# Side-chain changes at a nanobody interface with CoA pyrophosphatase

The target, CoA pyrophosphatase from an Oceanospirillaceae bacterium: MHDFIAQKFVQYQPRSVNAELQTPAAVLVAITDDMANPEVILTRRAEHLPTHKGQIAFPGGKAEPEDVDLVATALREAFEEVALKPELVKVVGSMGQVLSRQGFVVTPIVGVVPASVVSQLKPNLGELDRIFTVPIHFLTDSKPVMDLLPLAAGVKQVPSFYYDEYRIWGMTAFILAELVNLAFDGRIDLYKDSGPV

The starting nanobody: QLQLQESGPGLVKPSETLSLTCTVSGGLVNQPGIELSWIRQPPGKGLEWIGHIDDNGLTYYNPSLKNRVTISVDTSKNQFSLKLSSVTAADTAVYYCAREYYFDDPHYSRGQGTLVTVSS

The predicted pose of the binder on its target:
Amino acid sequence: MHDFIAQKFVQYQPRSVNAELQTPAAVLVAITDDMANPEVILTRRAEHLPTHKGQIAFPGGKAEPEDVDLVATALREAFEEVALKPELVKVVGSMGQVLSRQGFVVTPIVGVVPASVVSQLKPNLGELDRIFTVPIHFLTDSKPVMDLLPLAAGVKQVPSFYYDEYRIWGMTAFILAELVNLAFDGRIDLYKDSGPV
Amino acid sequence: QLQLQESGPGLVKPSETLSLTCTVSGGLVNQPGIELSWIRQPPGKGLEWIGHIDDNGLTYYNPSLKNRVTISVDTSKNQFSLKLSSVTAADTAVYYCAREYYFDDPHYSRGQGTLVTVSS
Repeated sequence: MHDFIAQKFVQYQPRSVNAELQTPAAVLVAITDDMANPEVILTRRAEHLPTHKGQIAFPGGKAEPEDVDLVATALREAFEEVALKPELVKVVGSMGQVLSRQGFVVTPIVGVVPASVVSQLKPNLGELDRIFTVPIHFLTDSKPVMDLLPLAAGVKQVPSFYYDEYRIWGMTAFILAELVNLAFDGRIDLYKDSGPV
Repeated sequence: QLQLQESGPGLVKPSETLSLTCTVSGGLVNQPGIELSWIRQPPGKGLEWIGHIDDNGLTYYNPSLKNRVTISVDTSKNQFSLKLSSVTAADTAVYYCAREYYFDDPHYSRGQGTLVTVSS
């Protein structure tokens, strides 16, 4: 799995943003080492939290002064949030940066983990109420539902993946779609717009 | 704190091109999950959407403005711009720039507006 994804990253130039004025953050895009049925690890934020209640996200958070790089940030946050040991993650590289609602510049760090690790993960119940996986084949084989989002400038169509009880949208859906388009022959179109109402 | 500031000439002659720039501070113009817009309010009228540019660089314009509109982004200056060609007195309005984040519950920010008068 690691070498398969790494081959797709050889010519990939990730989108970068001017991060000098913004706080850096990282998320871990952890993919199971199963060539037949690869899966991506996701979390659901606890409903008692003041922000992002019940949202589906990758493990991750803002960079701290002790982090030597954004890989260290992603691995530290994943260990704190889901008990994923850093030594079990084979890092592939980074994906294009995205802006969070709070103005953090988020770098997705792609890594491969043993498939057996999923059953050993433990949610930090202060932050999460669920850890789950999504099969990559679900993301590549399913068309996202184009939900209507009313914006001040008009109605926008935004992609959502509905997997089990989970609605995956926004930044998480965007990163998932870029991942499968880059590494798994996906053809997900993220940029549809209904125009003004 | 995210702030948007319109700048440009307050007076434009008929048949010329109206050109405005929006400077964004405390946020970025070249990010996935954002939409950048121009809106105007003619005297005594409601708000009129002029157009927007999405985070993939695709532009969407009000059909009533008949291809007179160009919206563009300058990532090096963290700015985006409006050009409205062949102006008439009907284009006199307060012009606003706006930025909306949509990768979560939408977060909308609009500038204070700038009056542009089209007159000889």

Numbering runs sequentially along each chain, without an antibody scheme. All structures were predicted, and every outcome was computed from their interfaces rather than measured.

The target site included a strand and loop spanning Val98 to Arg101, a stretch from Leu149 to Val158, and a helical patch at Met171 and Phe174. The binder's CDR3 loop reached all three, while CDR1 lay mainly around target Val17 and Leu99. Each design was built on and compared with the best so far, called the baseline.

## 1. Tyr102→Phe/Pro106→Val

Tyr102→Phe/Pro106→Val came out far behind the starting nanobody in the prediction. Binder Tyr102 had rested against target Leu151, Lys156 and Val158, and binder Pro106 against Leu149 and Leu151. The variant could not be placed reliably, and either the lost hydroxyl or the lost proline rigidity may have been responsible.

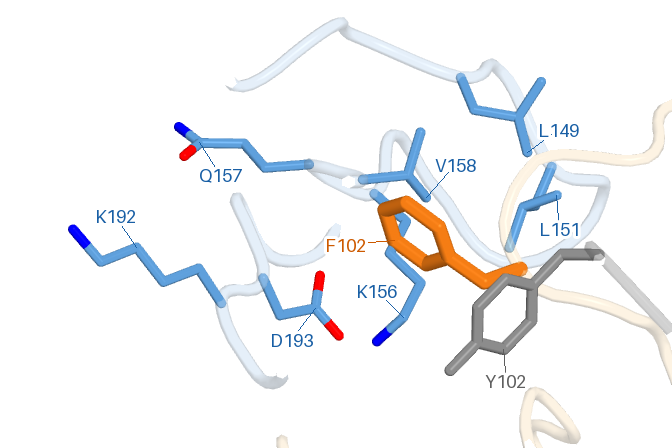
Tyr102→Phe overlaid on the baseline pose near target Leu151, Lys156 and Val158, with the old side chain gray, the new one orange and target residues blue. Only one of the repeated predictions is pictured each time, with dashes for its possible hydrogen bonds; some don't hold up in repeat predictions, and the text doesn't count them.

## 2. Ser37→Met/Glu100→Met

With Ser37→Met/Glu100→Met, the modelled interface deteriorated sharply. Binder Ser37 had only grazed target Ala153, whereas binder Glu100 had contacted Leu151 and hydrogen-bonded to the Ala152 backbone. No dependable pose emerged, perhaps because that bond was lost or because position 37 became crowded.

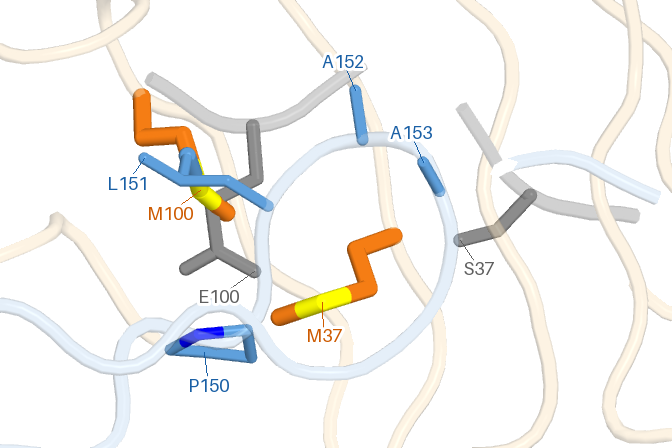
Ser37→Met/Glu100→Met beside target Leu151, Ala152 and Ala153.

## 3. Tyr101→Gln

Tyr101→Gln was predicted to weaken binding greatly. The binder's tyrosine had lain along target Leu99, Ser100 and Arg101, hydrogen-bonding to the backbone there. Glutamine can also form hydrogen bonds, yet it gave no convincing pose, suggesting that the broad ring mattered.

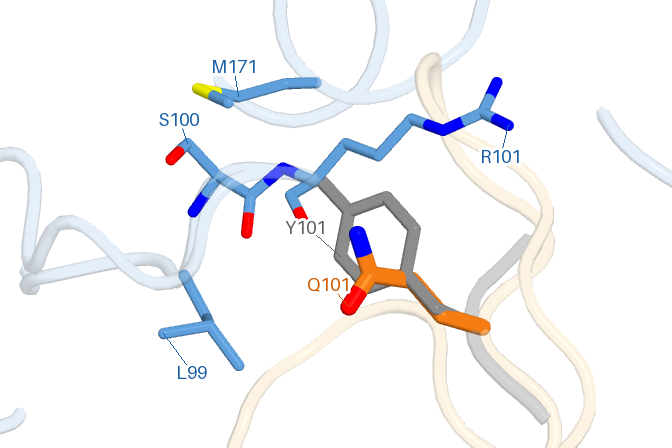
Tyr101→Gln overlaid on the baseline pose near target Leu99, Ser100 and Arg101.

## 4. His52→Lys/Asp55→Tyr

The binder's CDR2 pair His52→Lys/Asp55→Tyr far outperformed the baseline in silico. The old residues had scarcely reached target Ala153 and Tyr191. Now Lys52 formed a salt bridge with target Asp193, and Tyr55 lay against target Phe174. Longer side chains probably let CDR2 span the gap, though neither change was isolated. This design became the baseline.

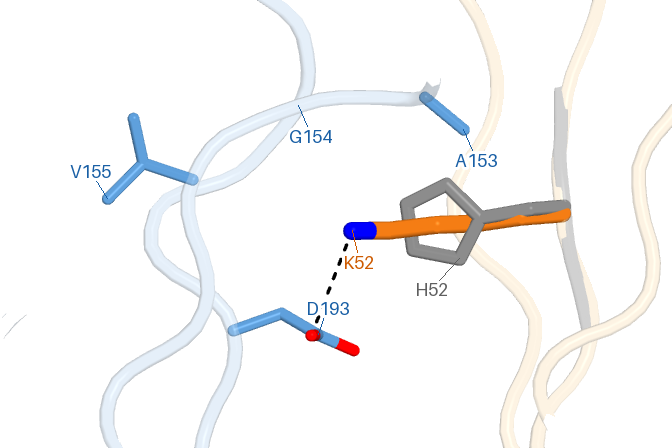
Binder His52→Lys with target Ala153, Gly154 and Asp193.

## 5. Leu28→Ser/Tyr101→His

Leu28→Ser/Tyr101→His was computed to be highly unfavorable. Binder Leu28 had covered target Val17, Gln22 and Leu99, and binder Tyr101 had followed Leu99 to Arg101. Both replacements offered less nonpolar surface, a plausible cause, but the new complex was too uncertain to inspect.

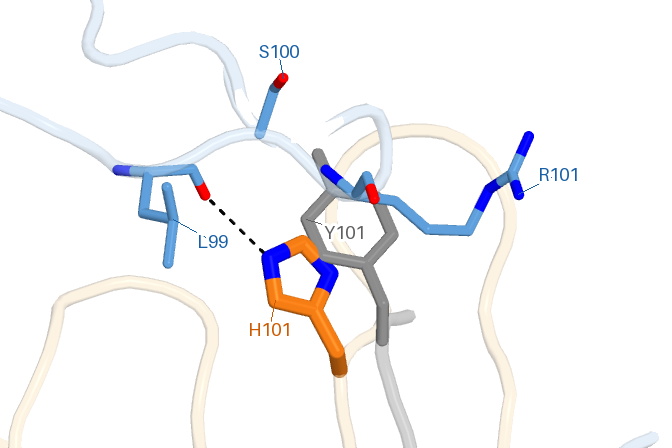
Tyr101→His beside target Leu99, Ser100 and Arg101.

## 6. Tyr102→Arg/Phe103→Tyr

The prediction put Tyr102→Arg/Phe103→Tyr far behind, with no trustworthy pose. Binder Tyr102 had contacted target Leu149, Leu151, Lys156 and Tyr191, while binder Phe103 had nestled against Gly170, Met171, Phe174 and Tyr191. Arginine may have been repelled by Lys156, or the added hydroxyl at 103 may have been costly to bury.

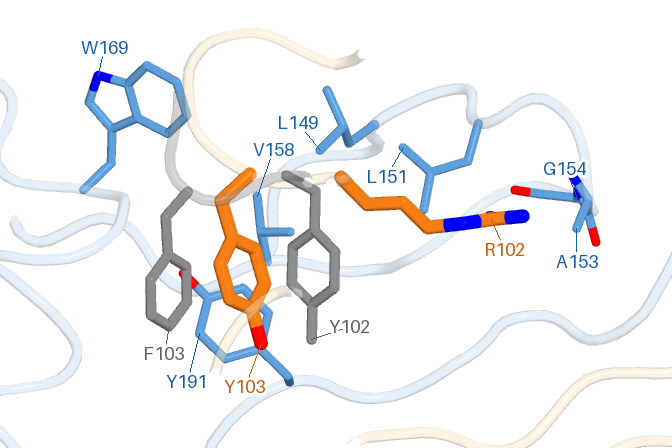
Tyr102→Arg/Phe103→Tyr overlaid on the baseline pose near target Leu149, Leu151 and Tyr191.

## 7. Gln31→Ser/Glu35→Asp

Gln31→Ser/Glu35→Asp came out about level in the prediction and was not kept. Binder Ser31 gave up target Val17 but stayed on Leu99 and hydrogen-bonded to its backbone, while Asp35 preserved the salt bridge to target Lys156. Elsewhere, gains such as binder Leu28 reaching target Asn18 may have offset hydrogen bonds lost from CDR3.

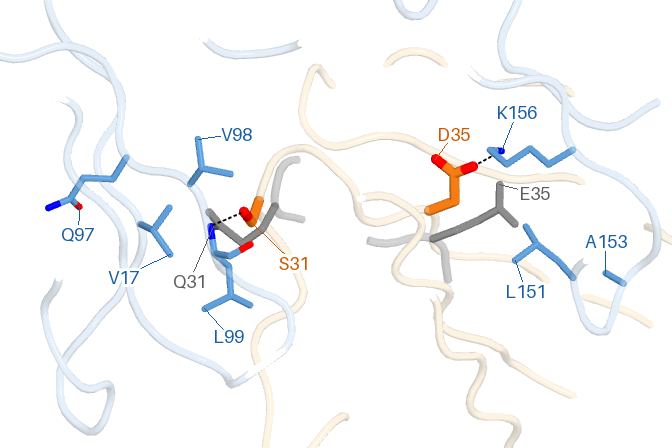
Gln31→Ser/Glu35→Asp with target Val17, Leu99 and Lys156.

## 8. Ile34→Trp

Ile34→Trp underperformed badly in silico. The binder's isoleucine had leaned on target Leu99, whereas tryptophan hydrogen-bonded to that residue's backbone and reached Arg101. However, binder Leu28 lost target Leu99, and binder Tyr102 lost Leu151. The bulky ring may have made its own contacts at the expense of others.

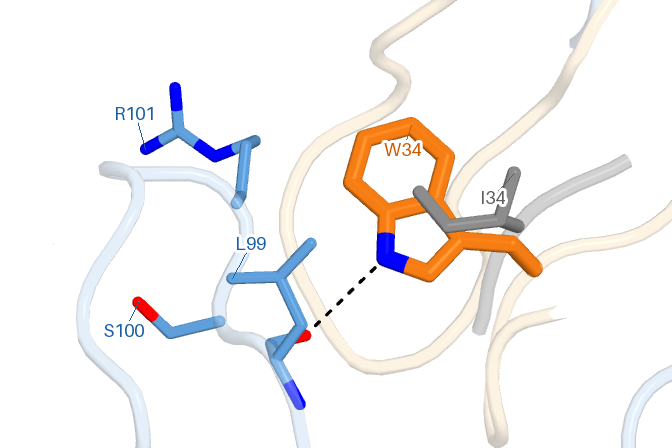
Ile34→Trp beside target Leu99, Ser100 and Arg101.

## 9. Gln31→Ala

Gln31→Ala was predicted to strengthen binding greatly and was carried forward. Alanine kept the contact with target Leu99 and gave up Val17. Meanwhile, binder Lys52 gained a hydrogen bond to the target Ala153 backbone, and binder Asp54 a salt bridge with target Lys156. A small nonpolar residue may have let the binder settle better. Serine had brought no such gain, but it is polar and came with a second change.

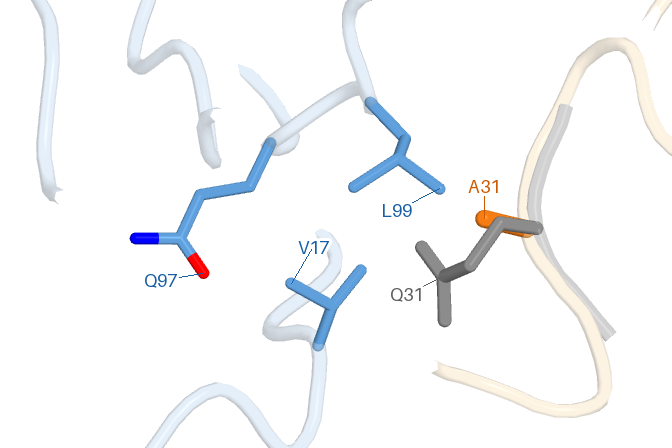
Gln31→Ala near target Val17, Gln97 and Leu99.

## 10. Asn56→Val/Asp104→Glu

Asn56→Val/Asp104→Glu fell behind the new baseline in the prediction. Binder Val56 made fuller contact with target Tyr191 than asparagine had. Binder Asp104 had hydrogen-bonded to target His52 and Gln55; glutamate kept His52 but traded Gln55 for the Arg101 backbone. The CDR2 contacts gained in design 9 also disappeared, so conserving the charge did not conserve the fit.

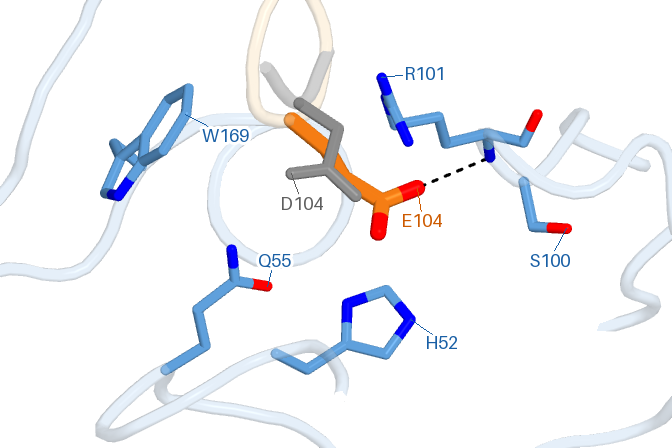
Asp104→Glu with target His52, Gln55 and Arg101.

## 11. Glu100→Tyr

The modelled interface deteriorated severely with Glu100→Tyr. The ring touched target Leu151 and Lys156 but lacked glutamate's hydrogen bond to the Ala152 backbone. Binder Asp54 lost its salt bridge, and binder Lys52 sat near the like-charged target Lys156. Aromatic packing apparently could not repay these polar losses.

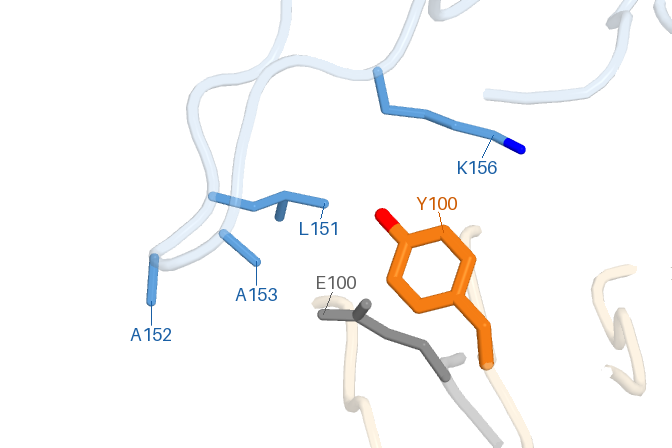
Glu100→Tyr beside target Leu151, Ala152 and Lys156.

## 12. Glu100→Ile/Asp104→Val

Glu100→Ile/Asp104→Val was computed to be strongly unfavorable, leaving the binder's placement unresolved. The two acids had hydrogen-bonded to target Ala152, His52 and Gln55. Branched hydrocarbon side chains cannot do so, which probably contributed, although their separate effects were unknown.

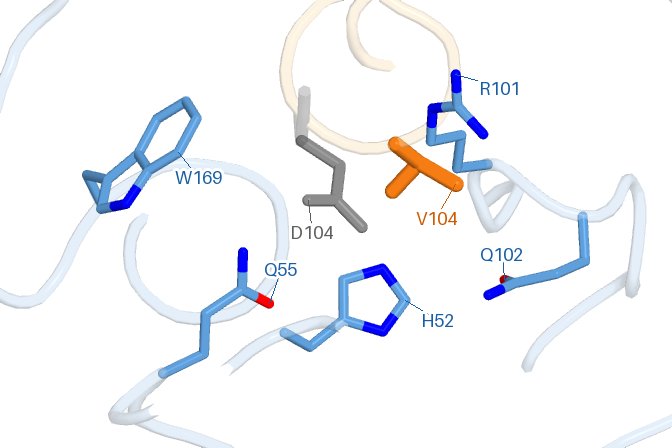
Asp104→Val overlaid on the baseline pose near target His52, Gln55 and Arg101.

## 13. Asp104→Tyr

Asp104→Tyr underperformed by a wide margin in silico and yielded no reliable complex. Together with the glutamate and valine designs, this suggested that the polar niche at target His52, Gln55 and Arg101 suited both aspartate's short reach and its charge.

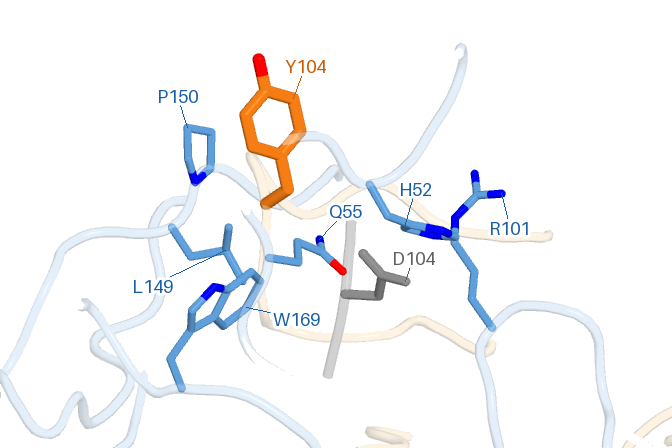
Asp104→Tyr overlaid on the baseline pose near target His52, Gln55 and Trp169.

## 14. Tyr55→Met

Tyr55→Met was expected from the model to weaken binding. Methionine still touched target Phe174 and Tyr191, but binder Lys52 left target Ala153 and binder Asp54 lost its bridge to Lys156. A rigid ring against those target aromatics may have positioned CDR2 better than a flexible chain did.

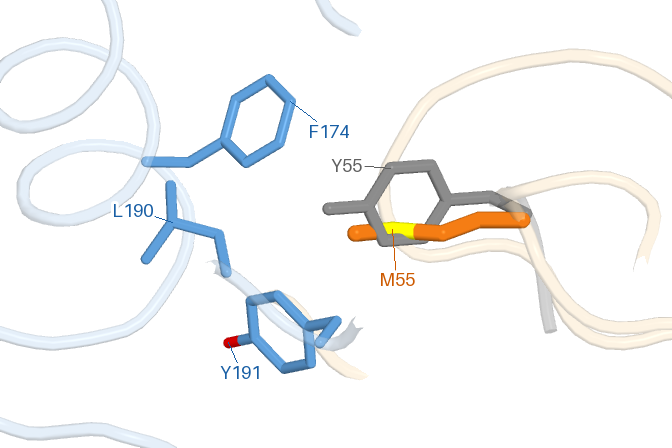
Tyr55→Met with target Phe174 and Tyr191.

## 15. Leu28→Ile/Phe103→Asn

Leu28→Ile/Phe103→Asn finished far behind in the prediction, without a credible pose. Binder Leu28 had touched target Val17 and Leu99. Binder Phe103 had covered the patch around target Met171 and Phe174, with a main-chain hydrogen bond to Met171. Putting a small amide there was the more drastic change and the likelier cause, though it was not tested alone.

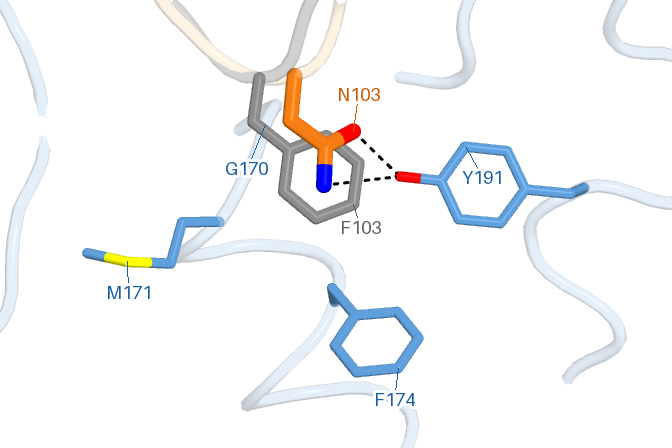
Phe103→Asn beside target Gly170, Met171, Phe174 and Tyr191.

## 16. Leu58→Ser/His107→Lys

With Leu58→Ser/His107→Lys, the modelled interface improved, and both changes joined the baseline. Binder Leu58 had only brushed target Tyr191 and Lys192, and serine made no lasting contact. Binder Lys107 lay against target Arg101, as histidine had. These contacts did not explain the gain.

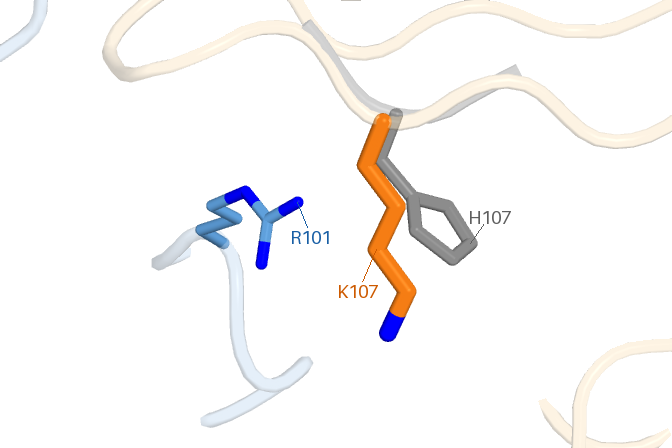
His107→Lys next to target Arg101.

## 17. Tyr102→Asp

Tyr102→Asp was predicted to weaken binding drastically. The binder's ring had sat among target Leu151, Lys156, Val158 and Tyr191, and the variant found no clear placement. Any attraction between aspartate and Lys156 was presumably outweighed by putting a small charged group on a largely hydrophobic surface.

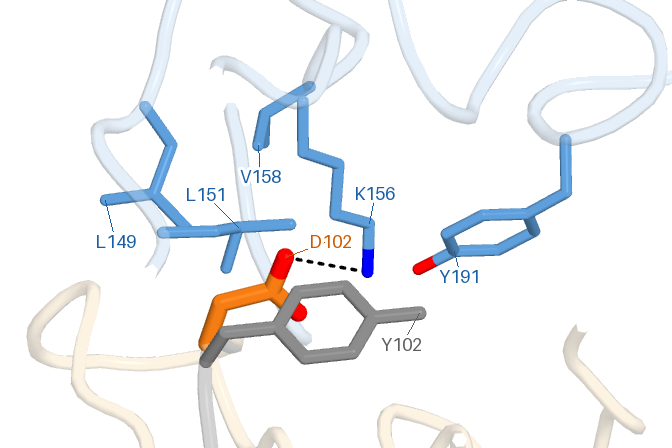
Tyr102→Asp overlaid on the baseline pose near target Leu151, Lys156, Val158 and Tyr191.

## 18. Gly27→Ala

Gly27→Ala was computed to be roughly neutral and was not adopted. Both residues merely skimmed target Gln22, so the added methyl group probably had little to do. Binder Tyr60 lost a hydrogen bond to the target Ser194 backbone at no evident cost.

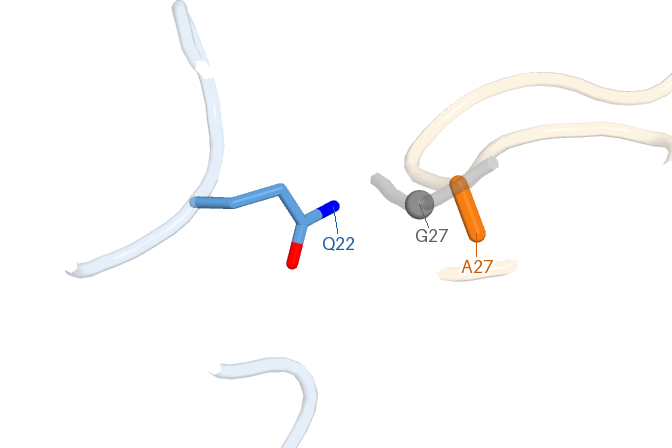
Gly27→Ala near target Gln22.

## The resulting design and the target's preferences

Design 16 was the best overall, far ahead of the start in the prediction, and carried Gln31→Ala/His52→Lys/Asp55→Tyr/Leu58→Ser/His107→Lys.

Its sequence: QLQLQESGPGLVKPSETLSLTCTVSGGLVNAPGIELSWIRQPPGKGLEWIGKIDYNGSTYYNPSLKNRVTISVDTSKNQFSLKLSSVTAADTAVYYCAREYYFDDPKYSRGQGTLVTVSS

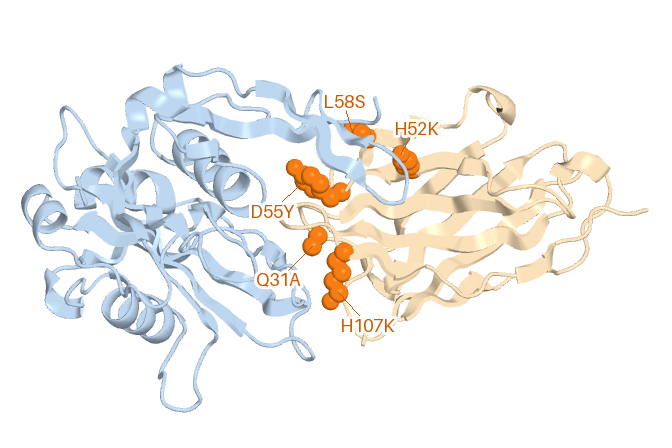
The final complex, with the target pale blue, the binder pale orange and side chains that differ from the start as orange spheres.

The predictions favored an interface carried by binder residues 100 to 104. Three aromatics formed its center: Tyr101 along target Leu99 to Arg101, Tyr102 against Leu151 and Val158, and Phe103 against Met171 and Phe174. Two acids flanked them, with Glu100 bonding to the target Ala152 backbone and the shorter Asp104 to target His52 and Gln55. Every design that altered this stretch fell behind, although Phe103 was changed only in pairs.

Around that core, the predictions favored a small alanine at binder position 31, isoleucine over tryptophan at 34, and an aromatic ring at 55 facing target Phe174 and Tyr191. The leading models also placed binder Lys52 at the target Ala153 backbone and the binder's acids at 35 and 54 beside target Lys156. They disfavored replacing the core aromatics with smaller polar or charged residues, exchanging the flanking acids for hydrophobic or bulky ones, and gaining a local contact while losing others across the interface.